# Design review: a helical minibinder against a Polarella glacialis protein

The starting design is a 76-residue minibinder that lays two helices against the target, an isochorismatase-like domain-containing protein from Polarella glacialis. The structures and binding effects reported here are computed predictions, not measurements.

Target sequence: MPAEYPIAKSKTALLVIDAQKVYSSTESPLCCKDFSAAIKNINALSAKMREMGSPVVVIKHIYKEDKSDVGRIGDFGIDGLWNETNVLSQYDDALIIDDSDIQISKTRYSAFVGTGLEETLKNKGVDTLIVTGFMTQFCVTSTTRHGADLDFKVITPSDANDGPDLPDVPIAVTKQALNVAWGIAVADTTDTEKLLERMK

Starting binder: SEDERHRKRYMRYLKRKLKRSARRLIRTVKDSGGDKEIIKEALELFLRNAKFYLKMMKFLIKEGIKAAEKERRRRR

Predicted starting complex, target first:
Amino acid sequence: MPAEYPIAKSKTALLVIDAQKVYSSTESPLCCKDFSAAIKNINALSAKMREMGSPVVVIKHIYKEDKSDVGRIGDFGIDGLWNETNVLSQYDDALIIDDSDIQISKTRYSAFVGTGLEETLKNKGVDTLIVTGFMTQFCVTSTTRHGADLDFKVITPSDANDGPDLPDVPIAVTKQALNVAWGIAVADTTDTEKLLERMK
Amino acid sequence: SEDERHRKRYMRYLKRKLKRSARRLIRTVKDSGGDKEIIKEALELFLRNAKFYLKMMKFLIKEGIKAAEKERRRRR
């Protein structure tokens, strides 16, 4: 039942979703308590991907100052958290980015929406995605499901994503629910240590 | 503005949720019979929820202040 996808250097990409100060700063209402642990795991994965010669895609969620690219999230009044004029929209200083990395910006939950990501990955012969980043409950979930719907083989290391505790729903509860559902029919669910052992 | 309407709507929602959370804590403590573990769990839940609501309200207030300052400069 659980999938364990092969990790071929020519067919596998790492997605690093929204590793930004909005999730690491104590000034943010969306600060994630385990951000430091997740970012260390992301950096370990990205270093291994670069050693293998496999693509690392670093994704930033960001809105223009004039808000011309804000979608339905604007209806909730919180889009300012990702406005380009807000320091919280910057990548966290602990994120390691290399010149060889592909950098894209997105304005919707899924990294595939309006970014050309599917075409970019397909042109590189990628059929397998390691999905990491922030927030577990939002952009990570959306991208994981979207990638699976596009017939990518999706791998989710559970300790390489994080989200805040939400009212009445701690992040641990969300991760448990998602890992169960993903493992049944959506993704190869694993952790960073096991995933690094599988990568050659 | 439309942004101001969204901020006001969300602010009202957050205030309602915070108030409901406080009432739930008070009710749980009242019904607990003094059980220290029940009270501890109820307080931790309230504080976790309140932290989220208050931090989001603070953000919305800061956004409203920035919008008001920008509008004042434009008029001058």

Binder helix 2 makes most of the contacts. Its Arg48, Asn49, Phe52 and Tyr53 meet the target loop around Pro167. Further along, Lys55, Met56 and Phe59 gather around target Pro29, with the latter two also reaching Ile78. On helix 1, His6 and Tyr10 lie against the target stretch from Gly74 to Ile78. Salt bridges join binder Asp3, Arg24 and Lys58 to target Lys67, Asp168 and Glu27, respectively.

Each mutant is built on the incumbent, the best design so far, and compared with it. Mutations always refer to the binder.

## N49R and F59M

With N49R and F59M, predicted binding drops sharply. The mutant has no reliable placement, so only the old contacts can guide us. Binder Asn49 hydrogen-bonds to target Asp168, including its backbone, while Phe59 covers target Pro29, Ile78, Gly80 and Leu81. Arginine may be too long for the first role, and methionine lacks the flat ring used in the second. Either could be responsible.

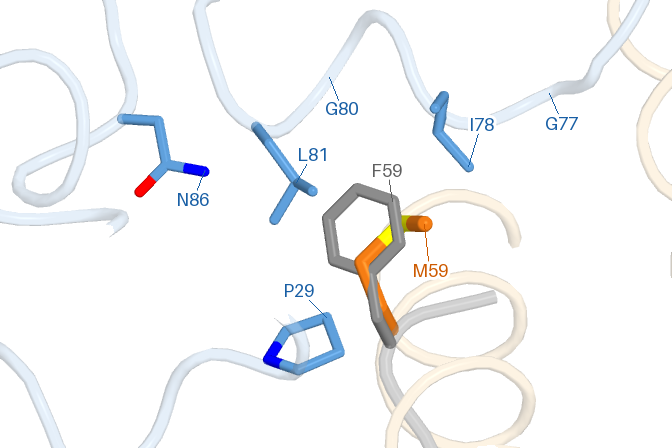
F59M near target Pro29, Ile78 and Leu81, with the old side chain gray, the new one orange and target residues blue. In every panel, a dashed line is a polar contact in that particular model; the text counts only contacts that most of the models share.

## R24Y and E63K

The R24Y/E63K interface is predicted to bind far worse. Tyrosine cannot keep binder Arg24's salt bridge to target Asp168. On helix 2, Glu63 only grazes target Gly80, but its replacement puts a positive charge near target Lys67. Binder Phe59 also loses target Ile78. Lost attraction and added repulsion plausibly compound each other.

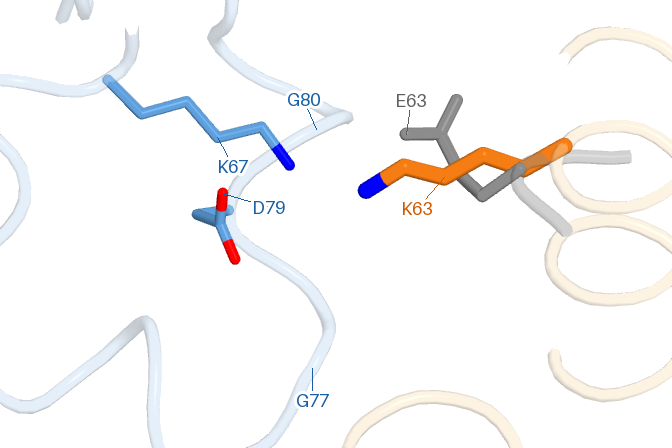
E63K beside target Lys67, Asp79 and Gly80.

## F59D and E63D

F59D and E63D send predicted binding far below the incumbent's, and the model finds no dependable docking arrangement. Shortening binder Glu63 preserves its charge, whereas replacing Phe59 swaps an aromatic ring for a carboxylate. The latter is the likelier problem, since burying a charge against target Pro29, Ile78 and Leu81 would be costly.

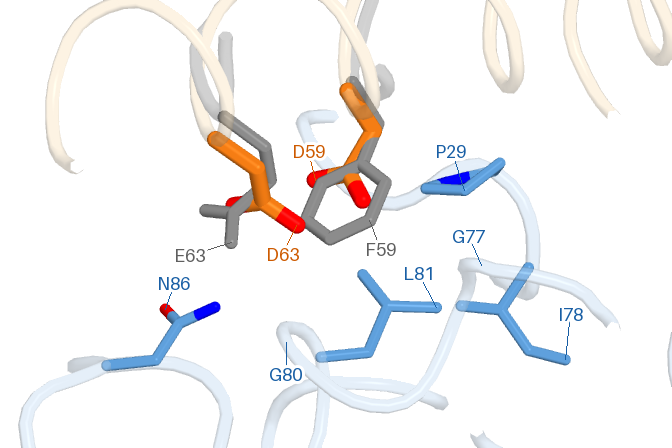
F59D and E63D with target Pro29, Ile78, Gly80 and Leu81.

## R48Y and F59Q

The predicted verdict on R48Y with F59Q is a roughly equivalent binder. Where Arg48 meets only target Asp165, tyrosine adds Leu166 and Pro167 and hydrogen-bonds to the Leu166 backbone. Binder Gln59 keeps target Pro29 and Leu81 but gives up Ile78 and Gly80.

Elsewhere, binder Leu60 and Glu63 settle against target Gly77 and Gly80, while Lys55 loses its bond to target Ser28 and Lys58 its salt bridge. Gains and losses may cancel, so neither mutation is shown to be neutral alone. The starting design stays.

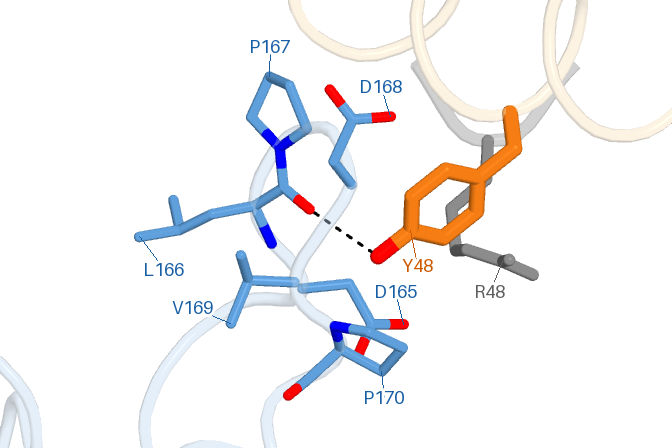
R48Y along the target loop from Asp165 to Pro170.

## R24G and L60F

Against the incumbent, R24G with L60F ranks lower for predicted binding. Binder Phe60 rests more fully on target Gly77 than leucine does, but Gly24 forfeits the Asp168 salt bridge and may loosen helix 1. Contacts shift along that helix: Asp3 loses its salt bridge, His6 its packing on target Asp75, and Tyr10 trades target Ile78 for Gly77 and a bond to the Asp75 backbone. The new contacts apparently fail to cover the losses.

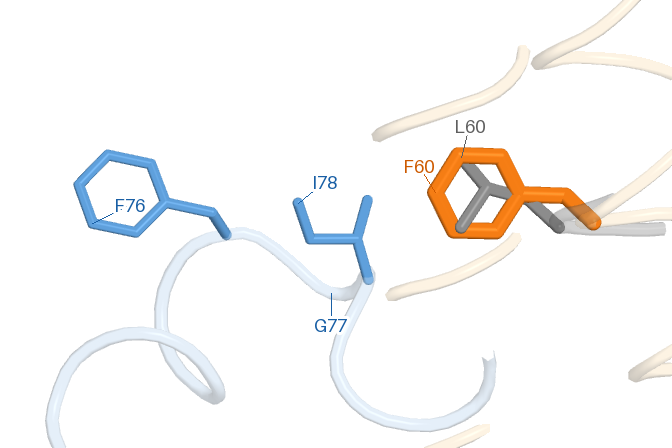
L60F next to target Phe76, Gly77 and Ile78.

## R7Y and M56H

The R7Y/M56H mutant may well bind less tightly than the incumbent, by prediction. Tyr7 removes a positive charge near target Lys67 but finds no lasting partner. Binder His56 touches target Pro29 and Ile78 just as methionine does, and His6 loses its packing on target Asp75. The contacts explain little, though a rigid, polar imidazole may suit this nonpolar patch less well than methionine.

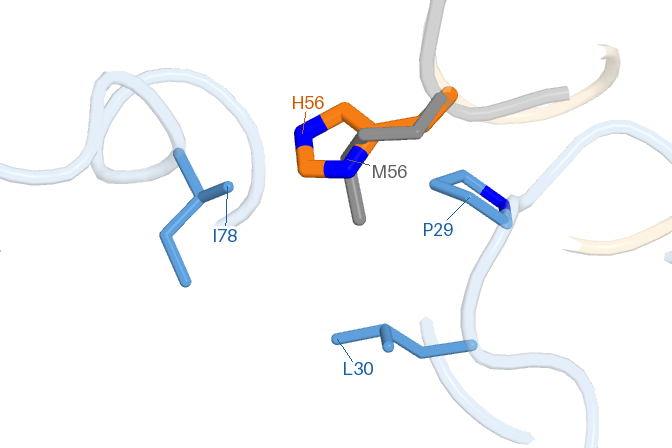
M56H with target Pro29, Leu30 and Ile78.

## F52E and E63P

Given F52E and E63P, computed binding falls steeply, and no trustworthy bound structure emerges. Binder Phe52 normally lies on target Leu166 and Pro167. Glutamate would put negative charge on that nonpolar surface, in a loop already carrying Asp165 and Asp168. Proline at 63 could separately disrupt helix 2, so the cause remains open.

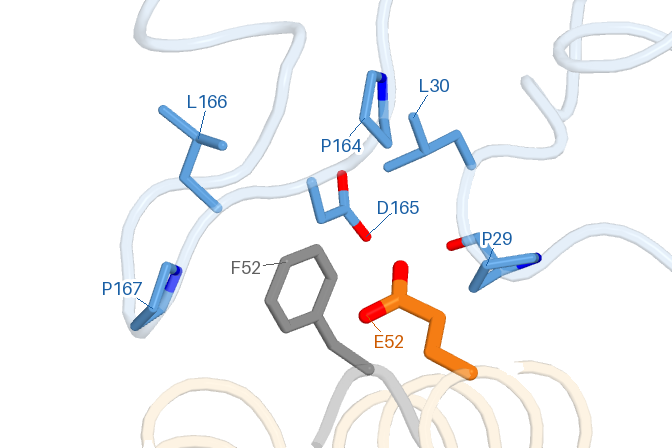
F52E near target Asp165, Leu166 and Pro167.

## K58P and F59I

For K58P with F59I, the interface is expected to bind much worse, and its geometry is too uncertain to read. Proline removes binder Lys58's salt bridge to target Glu27 and interrupts the backbone hydrogen bonding of helix 2. Isoleucine keeps position 59 hydrophobic but shortens its reach. A distorted helix could be enough to explain the result, leaving isoleucine's own effect unknown.

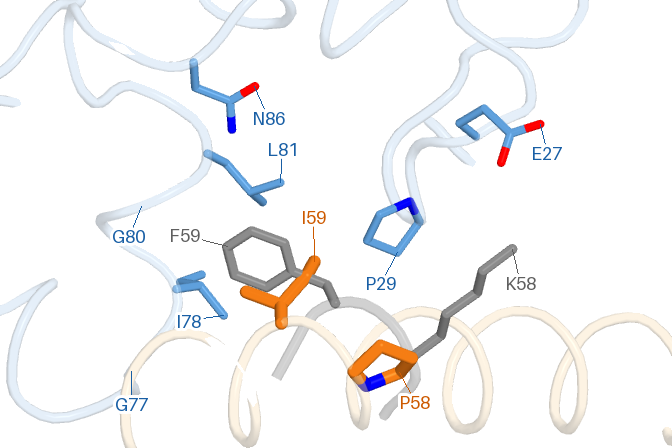
F59I and K58P with target Glu27, Pro29, Ile78 and Leu81.

## L45T and R48M

L45T and R48M put predicted binding above the incumbent's. Binder Thr45, like the leucine it replaces, only brushes target Asp168. Met48 keeps arginine's contact with target Asp165 and extends to Asp168 and Pro170. Although this loop is acidic, Arg48 forms no salt bridge with it, and a flexible nonpolar chain seems to fit its surface better. The contacts point to Met48, but its share is not isolated. Both mutations carry forward in the new incumbent.

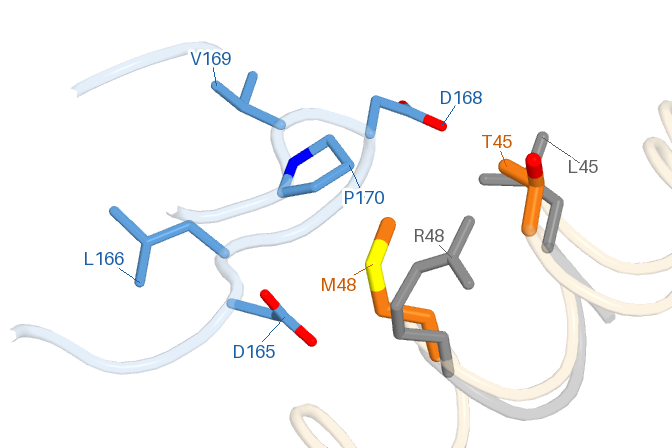
R48M and L45T beside target Asp165, Asp168 and Pro170.

## K55V and F59A

K55V with F59A yields an impaired binder in the predictions. Valine still touches target Pro29 but cannot make binder Lys55's hydrogen bonds to the backbone of target Thr26 and Ser28. In this incumbent Phe59 covers target Ile78, Gly80 and Leu81, whereas alanine meets only Pro29. Both shorter side chains give up contacts, and each probably costs something.

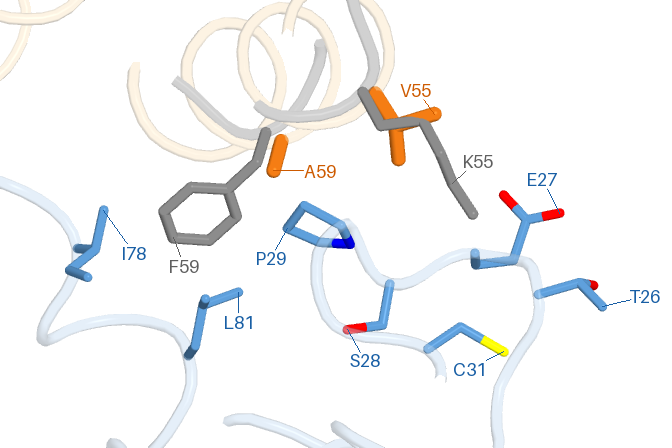
K55V and F59A with target Thr26, Ser28, Pro29, Ile78 and Leu81.

## M48L and N49H

Beside the incumbent, M48L with N49H ranks far lower in modelled binding. Binder Leu48 hardly reaches target Asp165 and loses Asp168 and Pro170. His49 preserves asparagine's packing on target Pro167 and its hydrogen bonds to Asp168, while binder Tyr10 gains target Phe76. The visible loss is at 48, suggesting that length and shape matter beyond hydrophobicity. The bulkier histidine may also carry a cost that the contacts do not reveal.

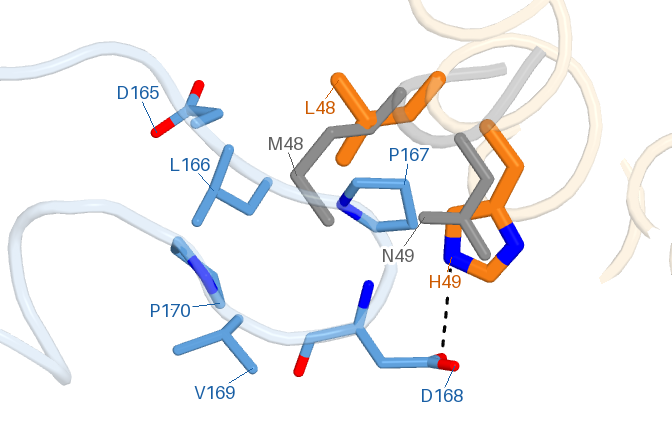
N49H and M48L against target Asp165, Pro167, Asp168 and Pro170.

## R7K and E63K

The model suggests that R7K with E63K may well weaken binding. Binder Arg7 skims target Gly77 in the incumbent, whereas Lys7 sits near the like-charged target Lys67. Lys63 makes no persistent contact. Binder Tyr10 gains target Phe76, but Asp3 now lies near the negative target Asp79. Poorer charge matching is a plausible explanation.

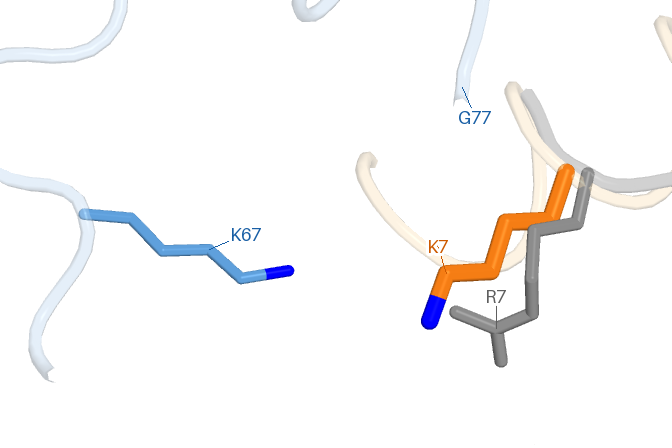
R7K near target Lys67 and Gly77.

## R9K and Y53F

With R9K and Y53F, predicted binding stays about level. Lys9 drops the hydrogen bond that binder Arg9 makes to the target Asp75 backbone in this incumbent. Phe53 lies on target Pro167 as tyrosine does, suggesting that the ring supplies the contact and the hydroxyl is dispensable. Neither mutation is kept.

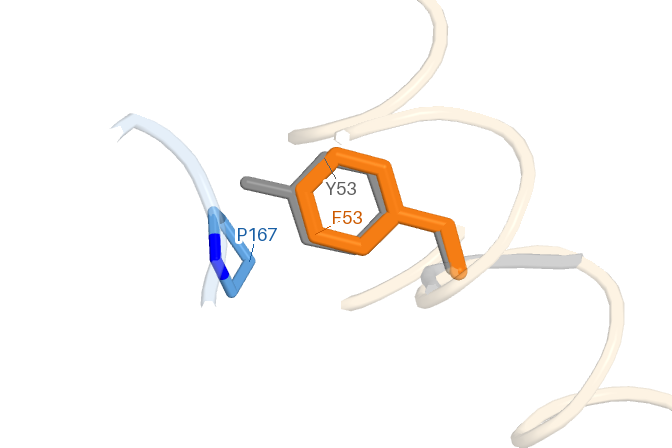
Y53F beside target Pro167.

## M56Q and L60G

The M56Q/L60G interface binds far worse in the model. Binder Gln56 retains target Pro29 but loses Ile78, and Gly60 gives up leucine's light touch on target Gly77. On helix 1, His6 and Arg9 lose their hydrogen bonds to the target backbone. Reduced nonpolar packing and a more flexible helix 2 may together unsettle this end of the interface.

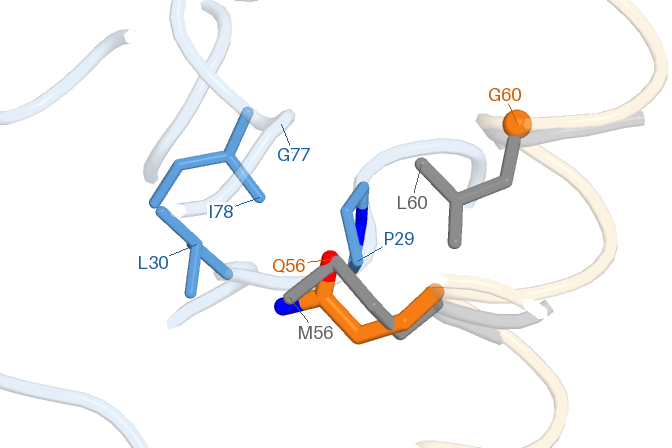
M56Q and L60G with target Pro29, Gly77 and Ile78.

## R24N and F52I

R24N and F52I take expected binding well below the incumbent's, a large loss. Asn24 loses the salt bridge to target Asp168, although binder Lys17 picks one up and also meets Pro167. Ile52 keeps target Leu166 and Pro167 and adds Asp165, and Met48 gains target Val169.

However, binder Tyr53 leaves target Pro167, Lys55 loses its bond to Thr26, and Met56 leaves Ile78. Helix 2 appears to sit differently, with new contacts that do not replace the old ones in value.

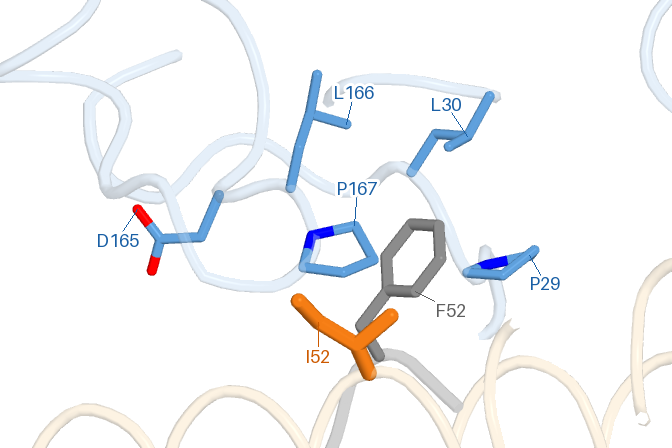
F52I with target Asp165, Leu166 and Pro167.

## M48R and F52M

The computed verdict on M48R with F52M is a severely impaired binder. Restoring arginine shrinks position 48's reach to target Asp165 alone, and binder Met52 holds Pro167 but loses Leu166. Binder Arg9 loses its backbone bond, while Tyr10 gains target Phe76. Both mutations thin the packing on the same target loop, which probably explains the decline.

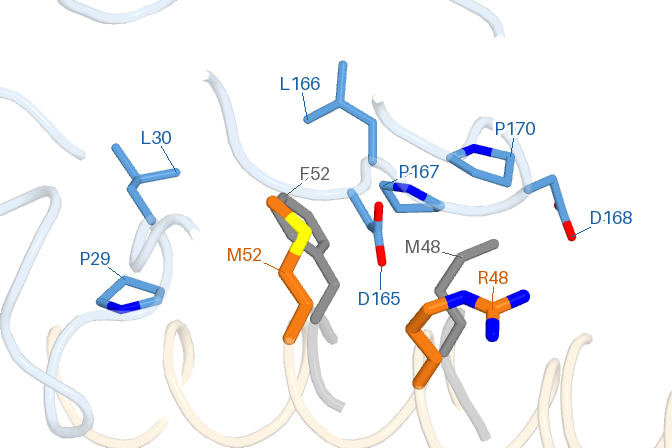
F52M and M48R along target Asp165, Leu166, Pro167 and Pro170.

## H6N and I65K

Compared with the incumbent, H6N with I65K ranks higher for predicted binding. Binder Asn6 keeps histidine's hydrogen bond to the target Gly74 backbone and its packing on Asp75. Position 65 has no stable target contact with either side chain. Binder Tyr10 gains target Phe76, but it does so in several weaker mutants too, so the contacts do not explain the improvement. Both mutations are kept.

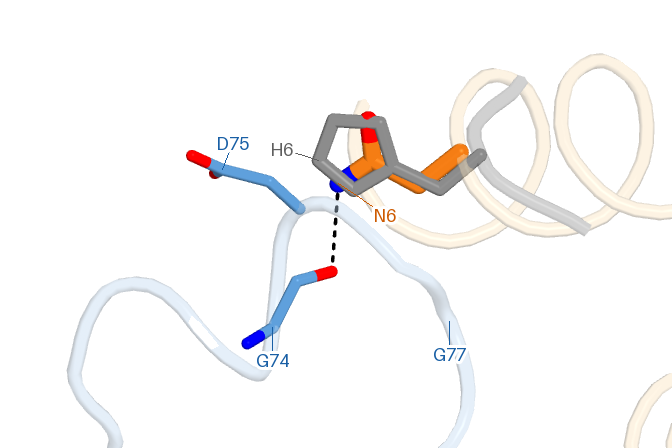
H6N next to target Gly74, Asp75 and Gly77.

## The final design

The best design overall carries H6N, L45T, R48M and I65K. It is predicted to bind far better than the start, with a confidently modelled interface.

Final binder: SEDERNRKRYMRYLKRKLKRSARRLIRTVKDSGGDKEIIKEALETFLMNAKFYLKMMKFLIKEGKKAAEKERRRRR

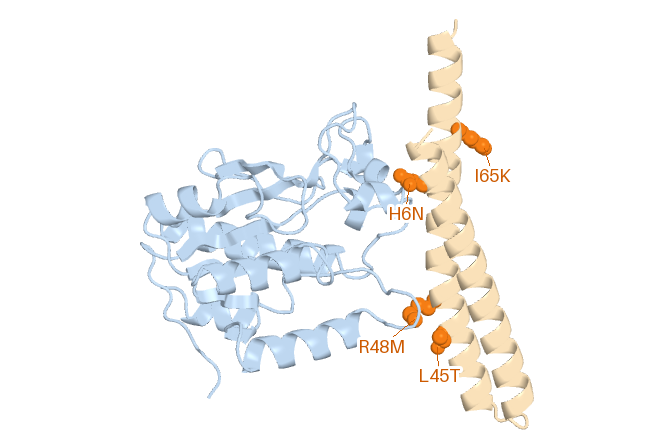
The final complex, with the target pale blue, the binder pale orange and the side chains changed from the start shown as orange spheres.

## What this target wants

The predictions favor an unbroken helix 2 that spans two largely nonpolar patches. Against the target loop from Asp165 to Pro170, they favor a long, uncharged side chain at binder position 48, with methionine the best supported. Phenylalanine at 52 covers Leu166 and Pro167, and either tyrosine or phenylalanine serves at 53. Against target Pro29, Ile78 and Leu81, they favor Met56 and Phe59, although glutamine at 59 is tolerated alongside Tyr48.

Polar contacts surround this packing. The favored arrangement has binder Asn49 and Arg24 engaging target Asp168, Lys55 bonding to the Thr26 and Ser28 backbone, and Asp3 pairing with Lys67. Asn6 bonds to the target Gly74 backbone, while Tyr10 covers Phe76 and Ile78.

The predictions disfavor acidic residues at 52 or 59, proline or glycine in the contacting helices, lysines placed near target Lys67, and loss of Arg24. Every mutant changes two positions, so these single-residue preferences remain inferences.